# Reading the interface between a minibinder and Glr1164

The target is Glr1164, a protein from the cyanobacterium Gloeobacter, or possibly one domain of it.

Target sequence: MNGELRSISTEDTSLIPRRQGVLECLRCHWPEIQSYGVKTIAVFGSTARDEARPDSDVDLLVEFEADARVTFYQFCDLQDYLESILRIRVDLGTFDSLRPRTAAKILKEAVYV

Starting 70-residue binder: SNLRYYARRLIEGGKSKEKVKEIVREIYESKGIEVTEEELEYISSHVYRAVRKGPDSPNFQYFFYVMENQ

The two are predicted to dock like this:
Amino acid sequence: MNGELRSISTEDTSLIPRRQGVLECLRCHWPEIQSYGVKTIAVFGSTARDEARPDSDVDLLVEFEADARVTFYQFCDLQDYLESILRIRVDLGTFDSLRPRTAAKILKEAVYV
Amino acid sequence: SNLRYYARRLIEGGKSKEKVKEIVREIYESKGIEVTEEELEYISSHVYRAVRKGPDSPNFQYFFYVMENQ
Repeated sequence: MNGELRSISTEDTSLIPRRQGVLECLRCHWPEIQSYGVKTIAVFGSTARDEARPDSDVDLLVEFEADARVTFYQFCDLQDYLESILRIRVDLGTFDSLRPRTAAKILKEAVYV
Repeated sequence: SNLRYYARRLIEGGKSKEKVKEIVREIYESKGIEVTEEELEYISSHVYRAVRKGPDSPNFQYFFYVMENQ
């Protein structure tokens, strides 16, 4: 495959490594993501390991600003927004809500944007 | 609190979107938080997705974290 296929947007799920496409899309939309009160966002799971299948969800974690006071409704809005820009299903959580066993596993592989 | 009970009910009953909505309604009622039917439908559809992924899902864990702290 030549380099033209690598310039195709993250909306084309077949042609670039998913991790790279996800990271680029998140960086590109960072101002809007920040408007939800997000301080930090990271990728984990099969996407972070660059092992995702076409039907894999994208696993994301966020840290909100200390004073953001995000409701679950607003969190759902953020998840839907992320799905809209990535065009892939998202499993969104926060770092501070993870049970210890889950957190230990995830933090080993997290890739920060 | 009753949140462990509701988490168990969601895990056991979570194959039905209607059952998940009923359980989510009960959670919000137990916390004294008013929601419209439109809000409840929206919230419960996201909870349903989280339940289908399982209790180790960060999305599932976040829902209960929020409910515990409201």

The target's site combines a helix bearing aromatic and acidic side chains (Phe72 to Glu83), a strand around Asp91, and a rim from Asp96 to Arg99. The binder meets it with its third and fourth helices and the loop between them.

All structures and binding outcomes here are computed, not measured. Each candidate is built on the current lead, the best design so far, and compared with it.

## The aromatic patch and its neighbors

Problem: The binder's Tyr62, in helix 4, rests against target Phe72, Phe75, Thr94 and Ser97. What is the verdict on Y62K?

Solution: Predicted to be detrimental. Lysine loses Phe72 while keeping the rest, probably because a thin, charged chain covers this patch less well than a ring.

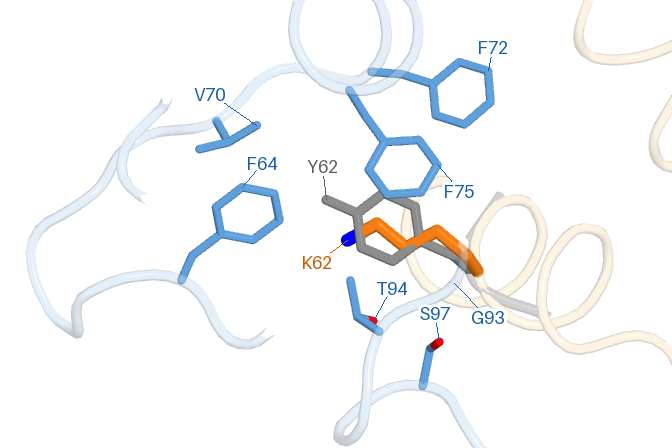
Y62K near target Phe72, Phe75, Thr94 and Ser97, with the old side chain gray, the new one orange and target residues blue. Each close-up shows one of several predicted models, with close polar atoms joined by dashes; some don't hold up in repeat predictions, and the text doesn't count them.

Problem: The binder's Phe64, also in helix 4, has no lasting contact with the target. Does F64M improve affinity?

Solution: Yes, predicted affinity improves, and this candidate becomes the current lead. Methionine makes no lasting contact either, so the contacts don't explain the gain.

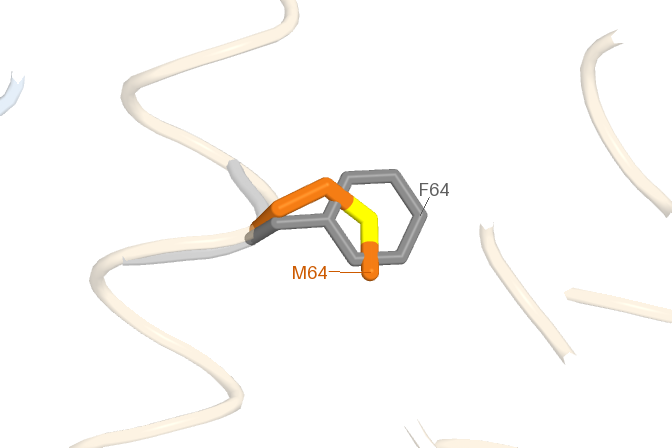
F64M, with no target residue close enough to draw.

Problem: The binder's His46, in helix 3, touches target Cys76 and hydrogen-bonds to Asp80, while Tyr62 covers the aromatic patch. Which way does affinity move with H46N plus Y62V?

Solution: Downward, in the prediction. Asn46 touches Phe72 and Cys76 but lacks the Asp80 bond, and Val62 trades Ser97 for Gly93. Either the lost bond or the missing ring could be responsible.

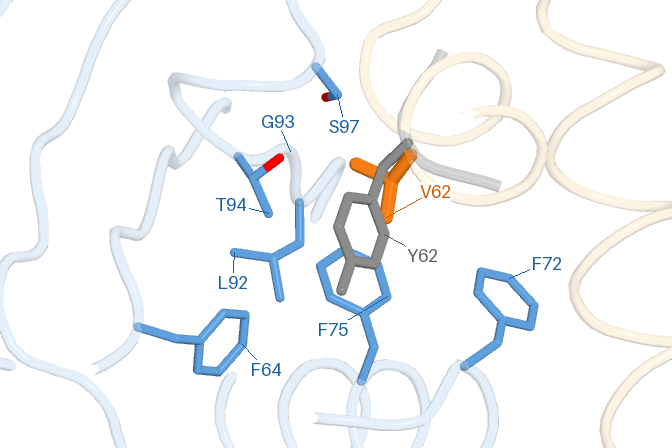
Y62V beside target Phe72, Phe75, Gly93 and Thr94.

Problem: The binder's Phe63, in helix 4, leans on target Phe72. What does F63E do to target engagement?

Solution: Probably much weaker engagement. Glutamate still reaches Phe72, but the binder's Tyr62 no longer does. Holding a carboxylate against a greasy ring, on an already acidic surface, is likely costly.

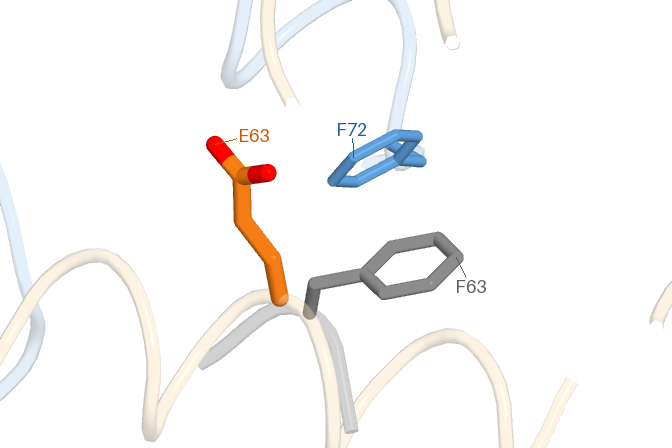
F63E next to target Phe72.

Problem: The binder's Ile43, in helix 3, sits against target Phe72 and Tyr73, and Tyr62 shares Phe72. What is the verdict on I43M with Y62K?

Solution: Predicted to be neutral, so the lead stays. Met43 keeps both aromatic partners, while Lys62 again misses Phe72. Methionine may offset the lysine, but this candidate also carries F64M, which the earlier Y62K candidate lacked.

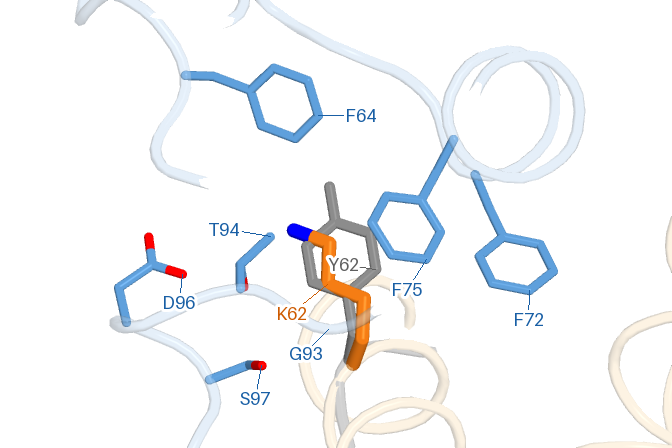
Y62K among target Phe72, Phe75, Thr94 and Ser97.

## The connecting loop and flanking helices

Problem: The binder's Ser57, in the loop, only grazes target Asp91. Does S57N improve affinity?

Solution: No, predicted affinity drops. Asparagine is just as marginal a contact, and the binder's Asn59 loses its backbone hydrogen bond to Asp91. The larger side chain may unsettle the turn into helix 4.

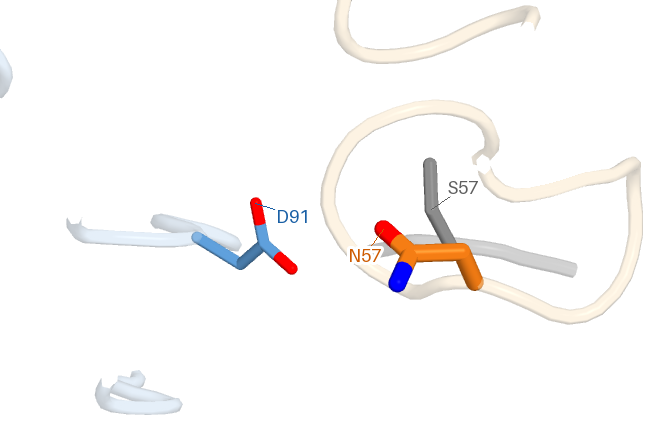
S57N near target Asp91.

Problem: The binder's Tyr28, in helix 2, brushes target Phe72, and Ile43 contacts Phe72 and Tyr73. Where does affinity go with Y28F plus I43V?

Solution: Downward, as modelled. Phe28 settles against Phe72 and Val43 keeps both partners, but the binder's Val47 and Tyr62 lose Phe72. That rearranged packing may be the cost, though neither substitution can be singled out.

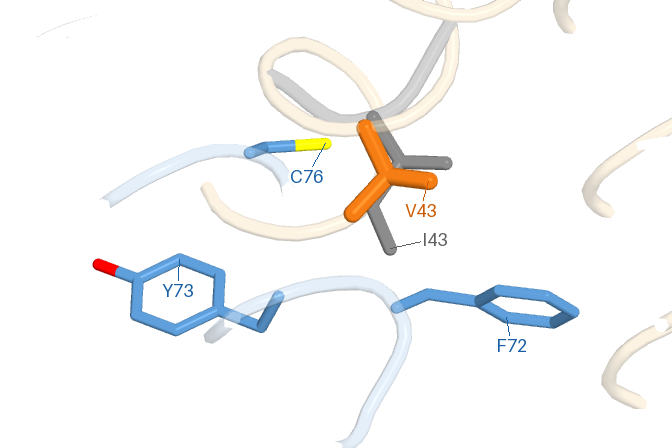
I43V facing target Phe72, Tyr73 and Cys76.

Problem: The binder's Gln61, in helix 4, lies against target Leu98 and Arg99 and hydrogen-bonds to the Arg99 backbone. How does Q61V affect engagement?

Solution: Probably no change, and the lead stays. Valine touches Ser97 and Arg99 without that bond, while the binder's Ser57 gains one to Asp91. The glutamine's bond seems dispensable.

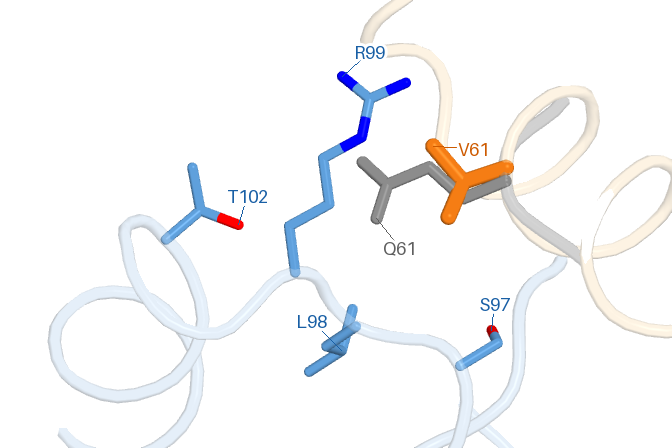
Q61V beside target Ser97, Leu98 and Arg99.

Problem: The binder's Arg49, in helix 3, forms a salt bridge with target Glu83, hydrogen-bonds to the Val90 backbone and lies against the like-charged Arg89. In the loop, the backbone of its Pro55 bonds to target Arg99. What is the verdict on R49E with P55E?

Solution: Predicted to be detrimental. Glu55 gains a salt bridge to Arg99, but Glu49 loses steady contact, and the binder's Lys53 loses its bridge to target Asp57. The new charge pair apparently cannot cover these losses.

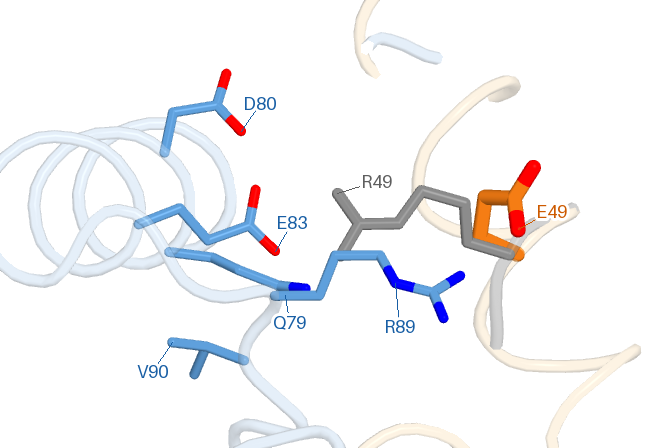
R49E near target Glu83, Arg89 and Val90.

## The rim and the helical face

Problem: The binder's Tyr65, in helix 4, lies over target Asp96 and Ser97. Does Y65R improve affinity?

Solution: No, computed affinity drops. Arginine keeps Ser97 and hydrogen-bonds to the Asp96 backbone, but forms no salt bridge. A flat ring may suit this rim better than a flexible cation.

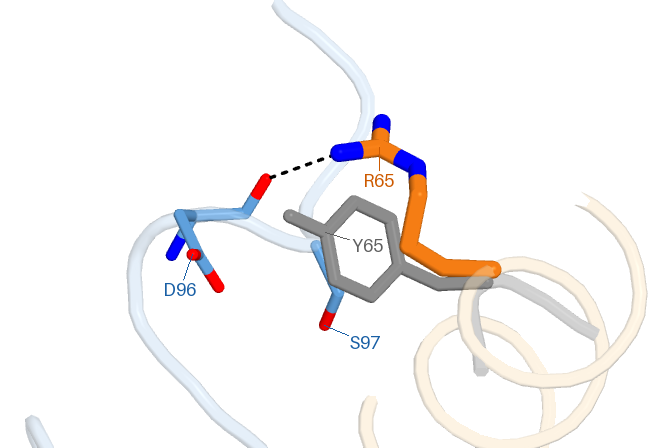
Y65R at target Asp96 and Ser97.

Problem: The binder's Tyr42, in helix 3, contacts target Tyr73 and Cys76, with hydrogen bonds to Asp77, Asp80 and nearby backbone. Its Tyr28 skims target Phe72. Which way does affinity move with Y28L plus Y42A?

Solution: Downward, by prediction. Leu28 meets Phe72, but Ala42 retains only Tyr73. Losing the tyrosine's hydrogen bonds is a plausible cause, although the substitutions are not tested apart.

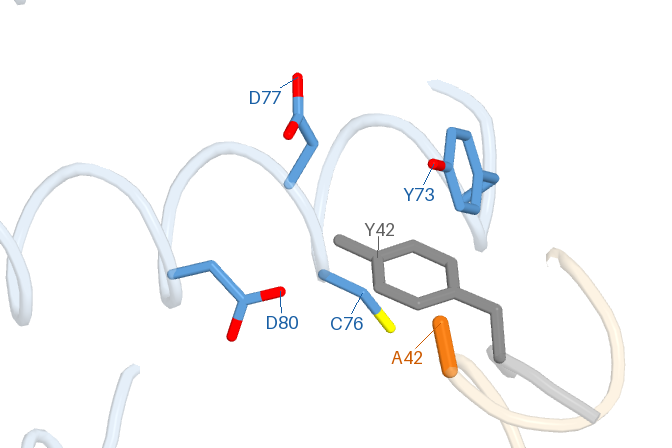
Y42A opposite target Tyr73, Cys76, Asp77 and Asp80.

Problem: The binder's Tyr62 fits against target Phe72, Phe75, Thr94 and Ser97. What does Y62W mean for engagement?

Solution: Probably much weaker engagement. Tryptophan keeps the same partners, while the binder's Val47 loses Phe72. The contacts hardly explain so large a drop, but the bigger ring may fit awkwardly.

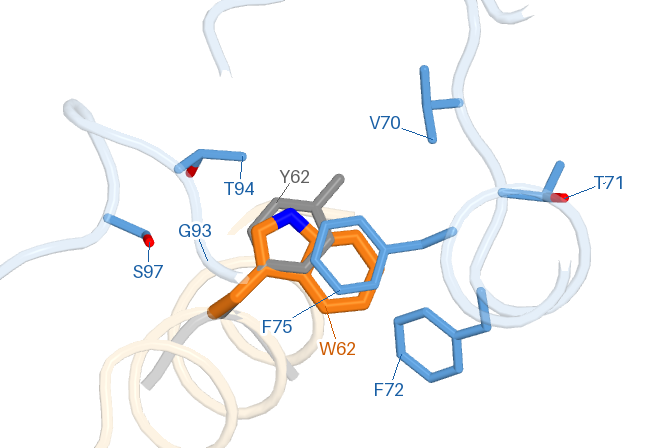
Y62W against target Phe72, Phe75, Thr94 and Ser97.

Problem: The binder's Tyr65 covers target Asp96 and Ser97. What is the verdict on Y65L?

Solution: Predicted to be strongly detrimental. Leucine touches only Ser97, and the binder's Gln61 and Tyr62 lose target Leu98 and Phe72, respectively. Hydrophobicity without a broad, flat face seems insufficient here.

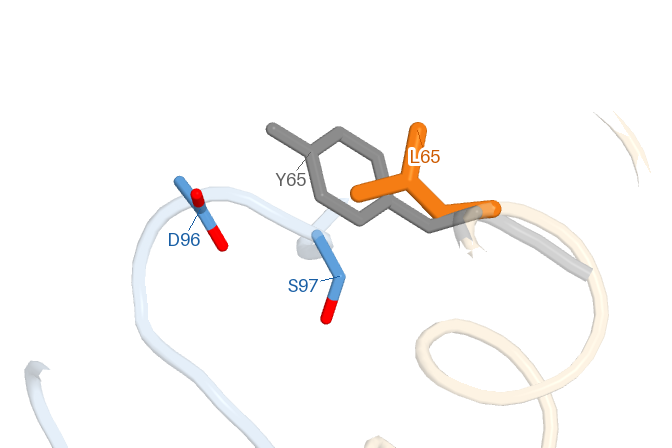
Y65L by target Asp96 and Ser97.

Problem: The binder's Tyr62 spans the target from Phe72 and Phe75 to Thr94 and Ser97. Does Y62R improve affinity?

Solution: No, predicted affinity falls sharply. Arginine gains a hydrogen bond to Thr94 and a salt bridge to Asp96, but leaves Phe72. The polar gains probably cannot replace a well-fitted ring.

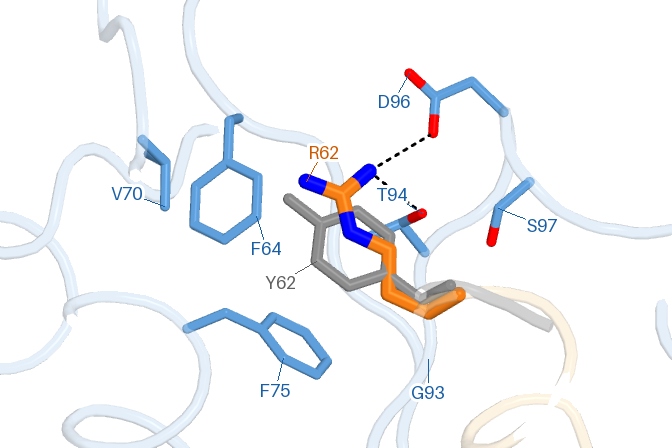
Y62R near target Phe75, Thr94, Asp96 and Ser97.

Problem: The binder's Phe63 touches target Phe72. Where does affinity move with F63W?

Solution: Nowhere; predicted affinity stays about level, and the lead is kept. Tryptophan adds Phe75 and Cys76, while the binder's Val47 and Tyr62 lose Phe72. There seems to be room for a larger ring, but gains and losses may cancel.

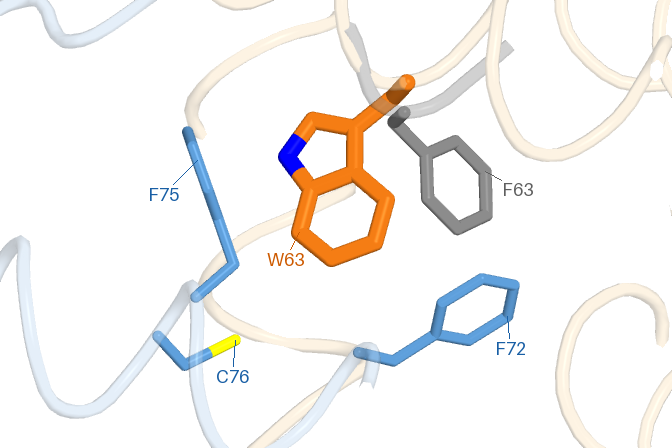
F63W alongside target Phe72, Phe75 and Cys76.

Problem: The binder's Tyr65 rests on target Asp96 and Ser97. How does Y65W affect engagement?

Solution: Probably no change, so the lead stands. Like leucine, tryptophan touches only Ser97, yet it carries no clear penalty. That suggests an aromatic side chain matters more than the Asp96 contact itself.

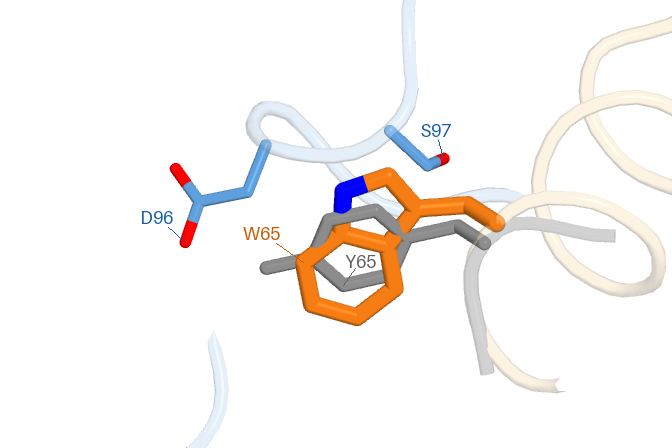
Y65W over target Asp96 and Ser97.

## The strand edge and the adjoining helix

Problem: The binder's Pro58, at the start of helix 4, nestles against target Phe44 and Leu98. What is the verdict on P58T?

Solution: Predicted to be detrimental. Threonine keeps both partners and adds a hydrogen bond to Asp91, so lost contacts are not the explanation. Proline's rigidity may help set the start of the helix.

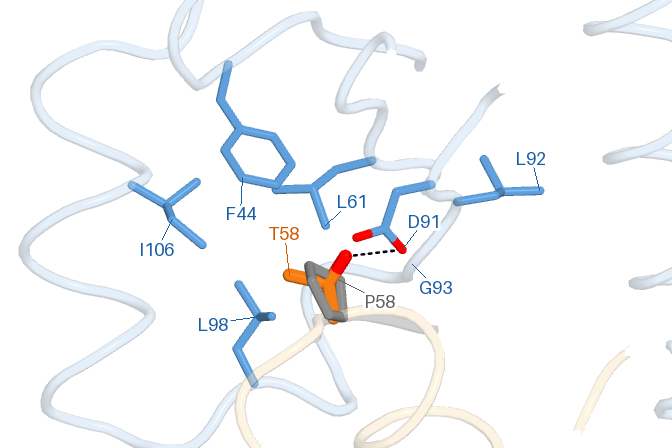
P58T near target Phe44, Asp91 and Leu98.

Problem: The binder's Asn59, in helix 4, hydrogen-bonds through its backbone to target Asp91 and also bonds to the Leu92 backbone. Its Leu3, in helix 1, has no steady target contact. Does L3M with N59F improve affinity?

Solution: Yes, predicted affinity improves, making this the current lead. Phe59 holds Asp91 and Leu92 through its backbone, while its ring reaches Phe72, Phe75, Cys76 and Gln79. Met3 stays clear of the target. Filling that largely hydrophobic space is the likely benefit, though N59F is not tested alone.

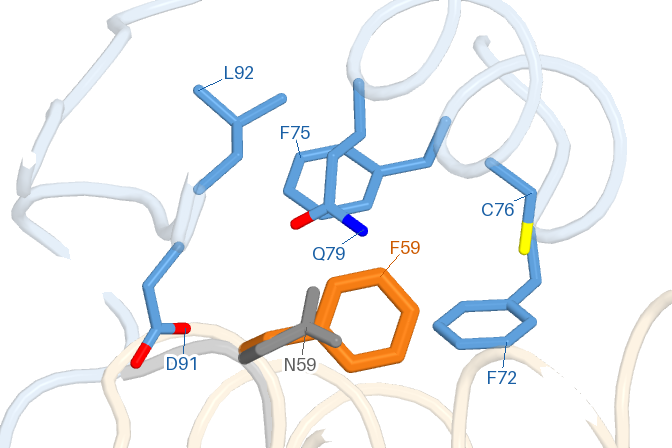
N59F among target Phe72, Phe75, Cys76, Gln79, Asp91 and Leu92.

Problem: The binder's Ile43 contacts target Phe72 and Tyr73. Which way does affinity move with I43V alone?

Solution: Predicted affinity stays put, and so does the lead. Valine keeps both rings and also touches Cys76, so a slightly smaller hydrophobe seems adequate. This hints that Y28F hurt the earlier pair, but the lead has since changed.

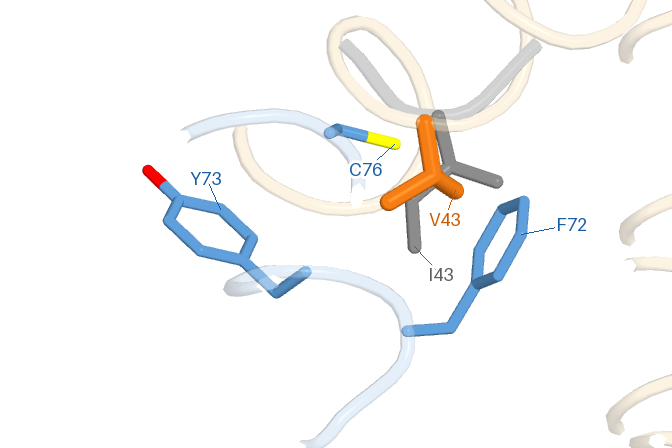
I43V against target Phe72, Tyr73 and Cys76.

## What Glr1164 wants from a binder

The best design carries F64M, L3M and N59F. It is predicted to bind far better than the starting binder, with a confidently modelled interface.

Final sequence: SNMRYYARRLIEGGKSKEKVKEIVREIYESKGIEVTEEELEYISSHVYRAVRKGPDSPFFQYFMYVMENQ

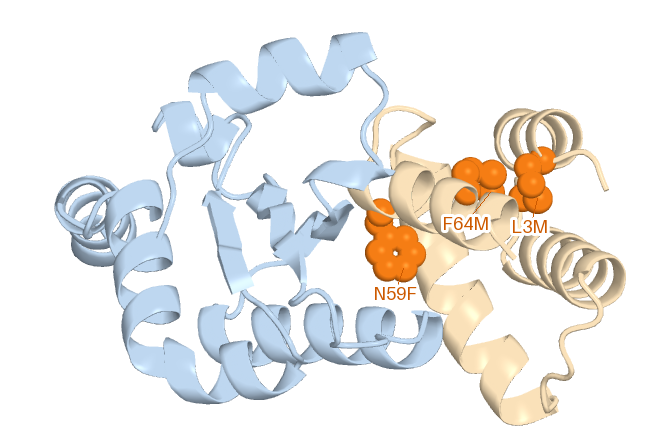
The final complex, with the target pale blue, the binder pale orange and side chains that differ from the start as orange spheres.

The predictions favor hydrophobic cover around target Phe72 and Phe75. On the binder, that means tyrosine at 62, phenylalanine or tryptophan at 63, isoleucine or valine at 43, and probably phenylalanine at 59. At the rim, they favor tyrosine or tryptophan at binder position 65, while 61 accepts glutamine or valine. Near the target's strand, they favor keeping the binder's Ser57 and Pro58. Methionine at binder position 64 helps without a steady contact.

Polar contacts surround this core. The binder's Tyr42 and His46 bond to target Asp80, its Arg49 pairs with Glu83, its Lys53 with Asp57 and Asp91, and its Asp56 with Arg99. These look worth keeping, although none is tested on its own.

The predictions argue against charge at binder positions 62 and 63, an oversized ring at 62, and leucine or arginine at 65. On this surface, an extra hydrogen bond or salt bridge is not expected to make up for a side chain that fits poorly.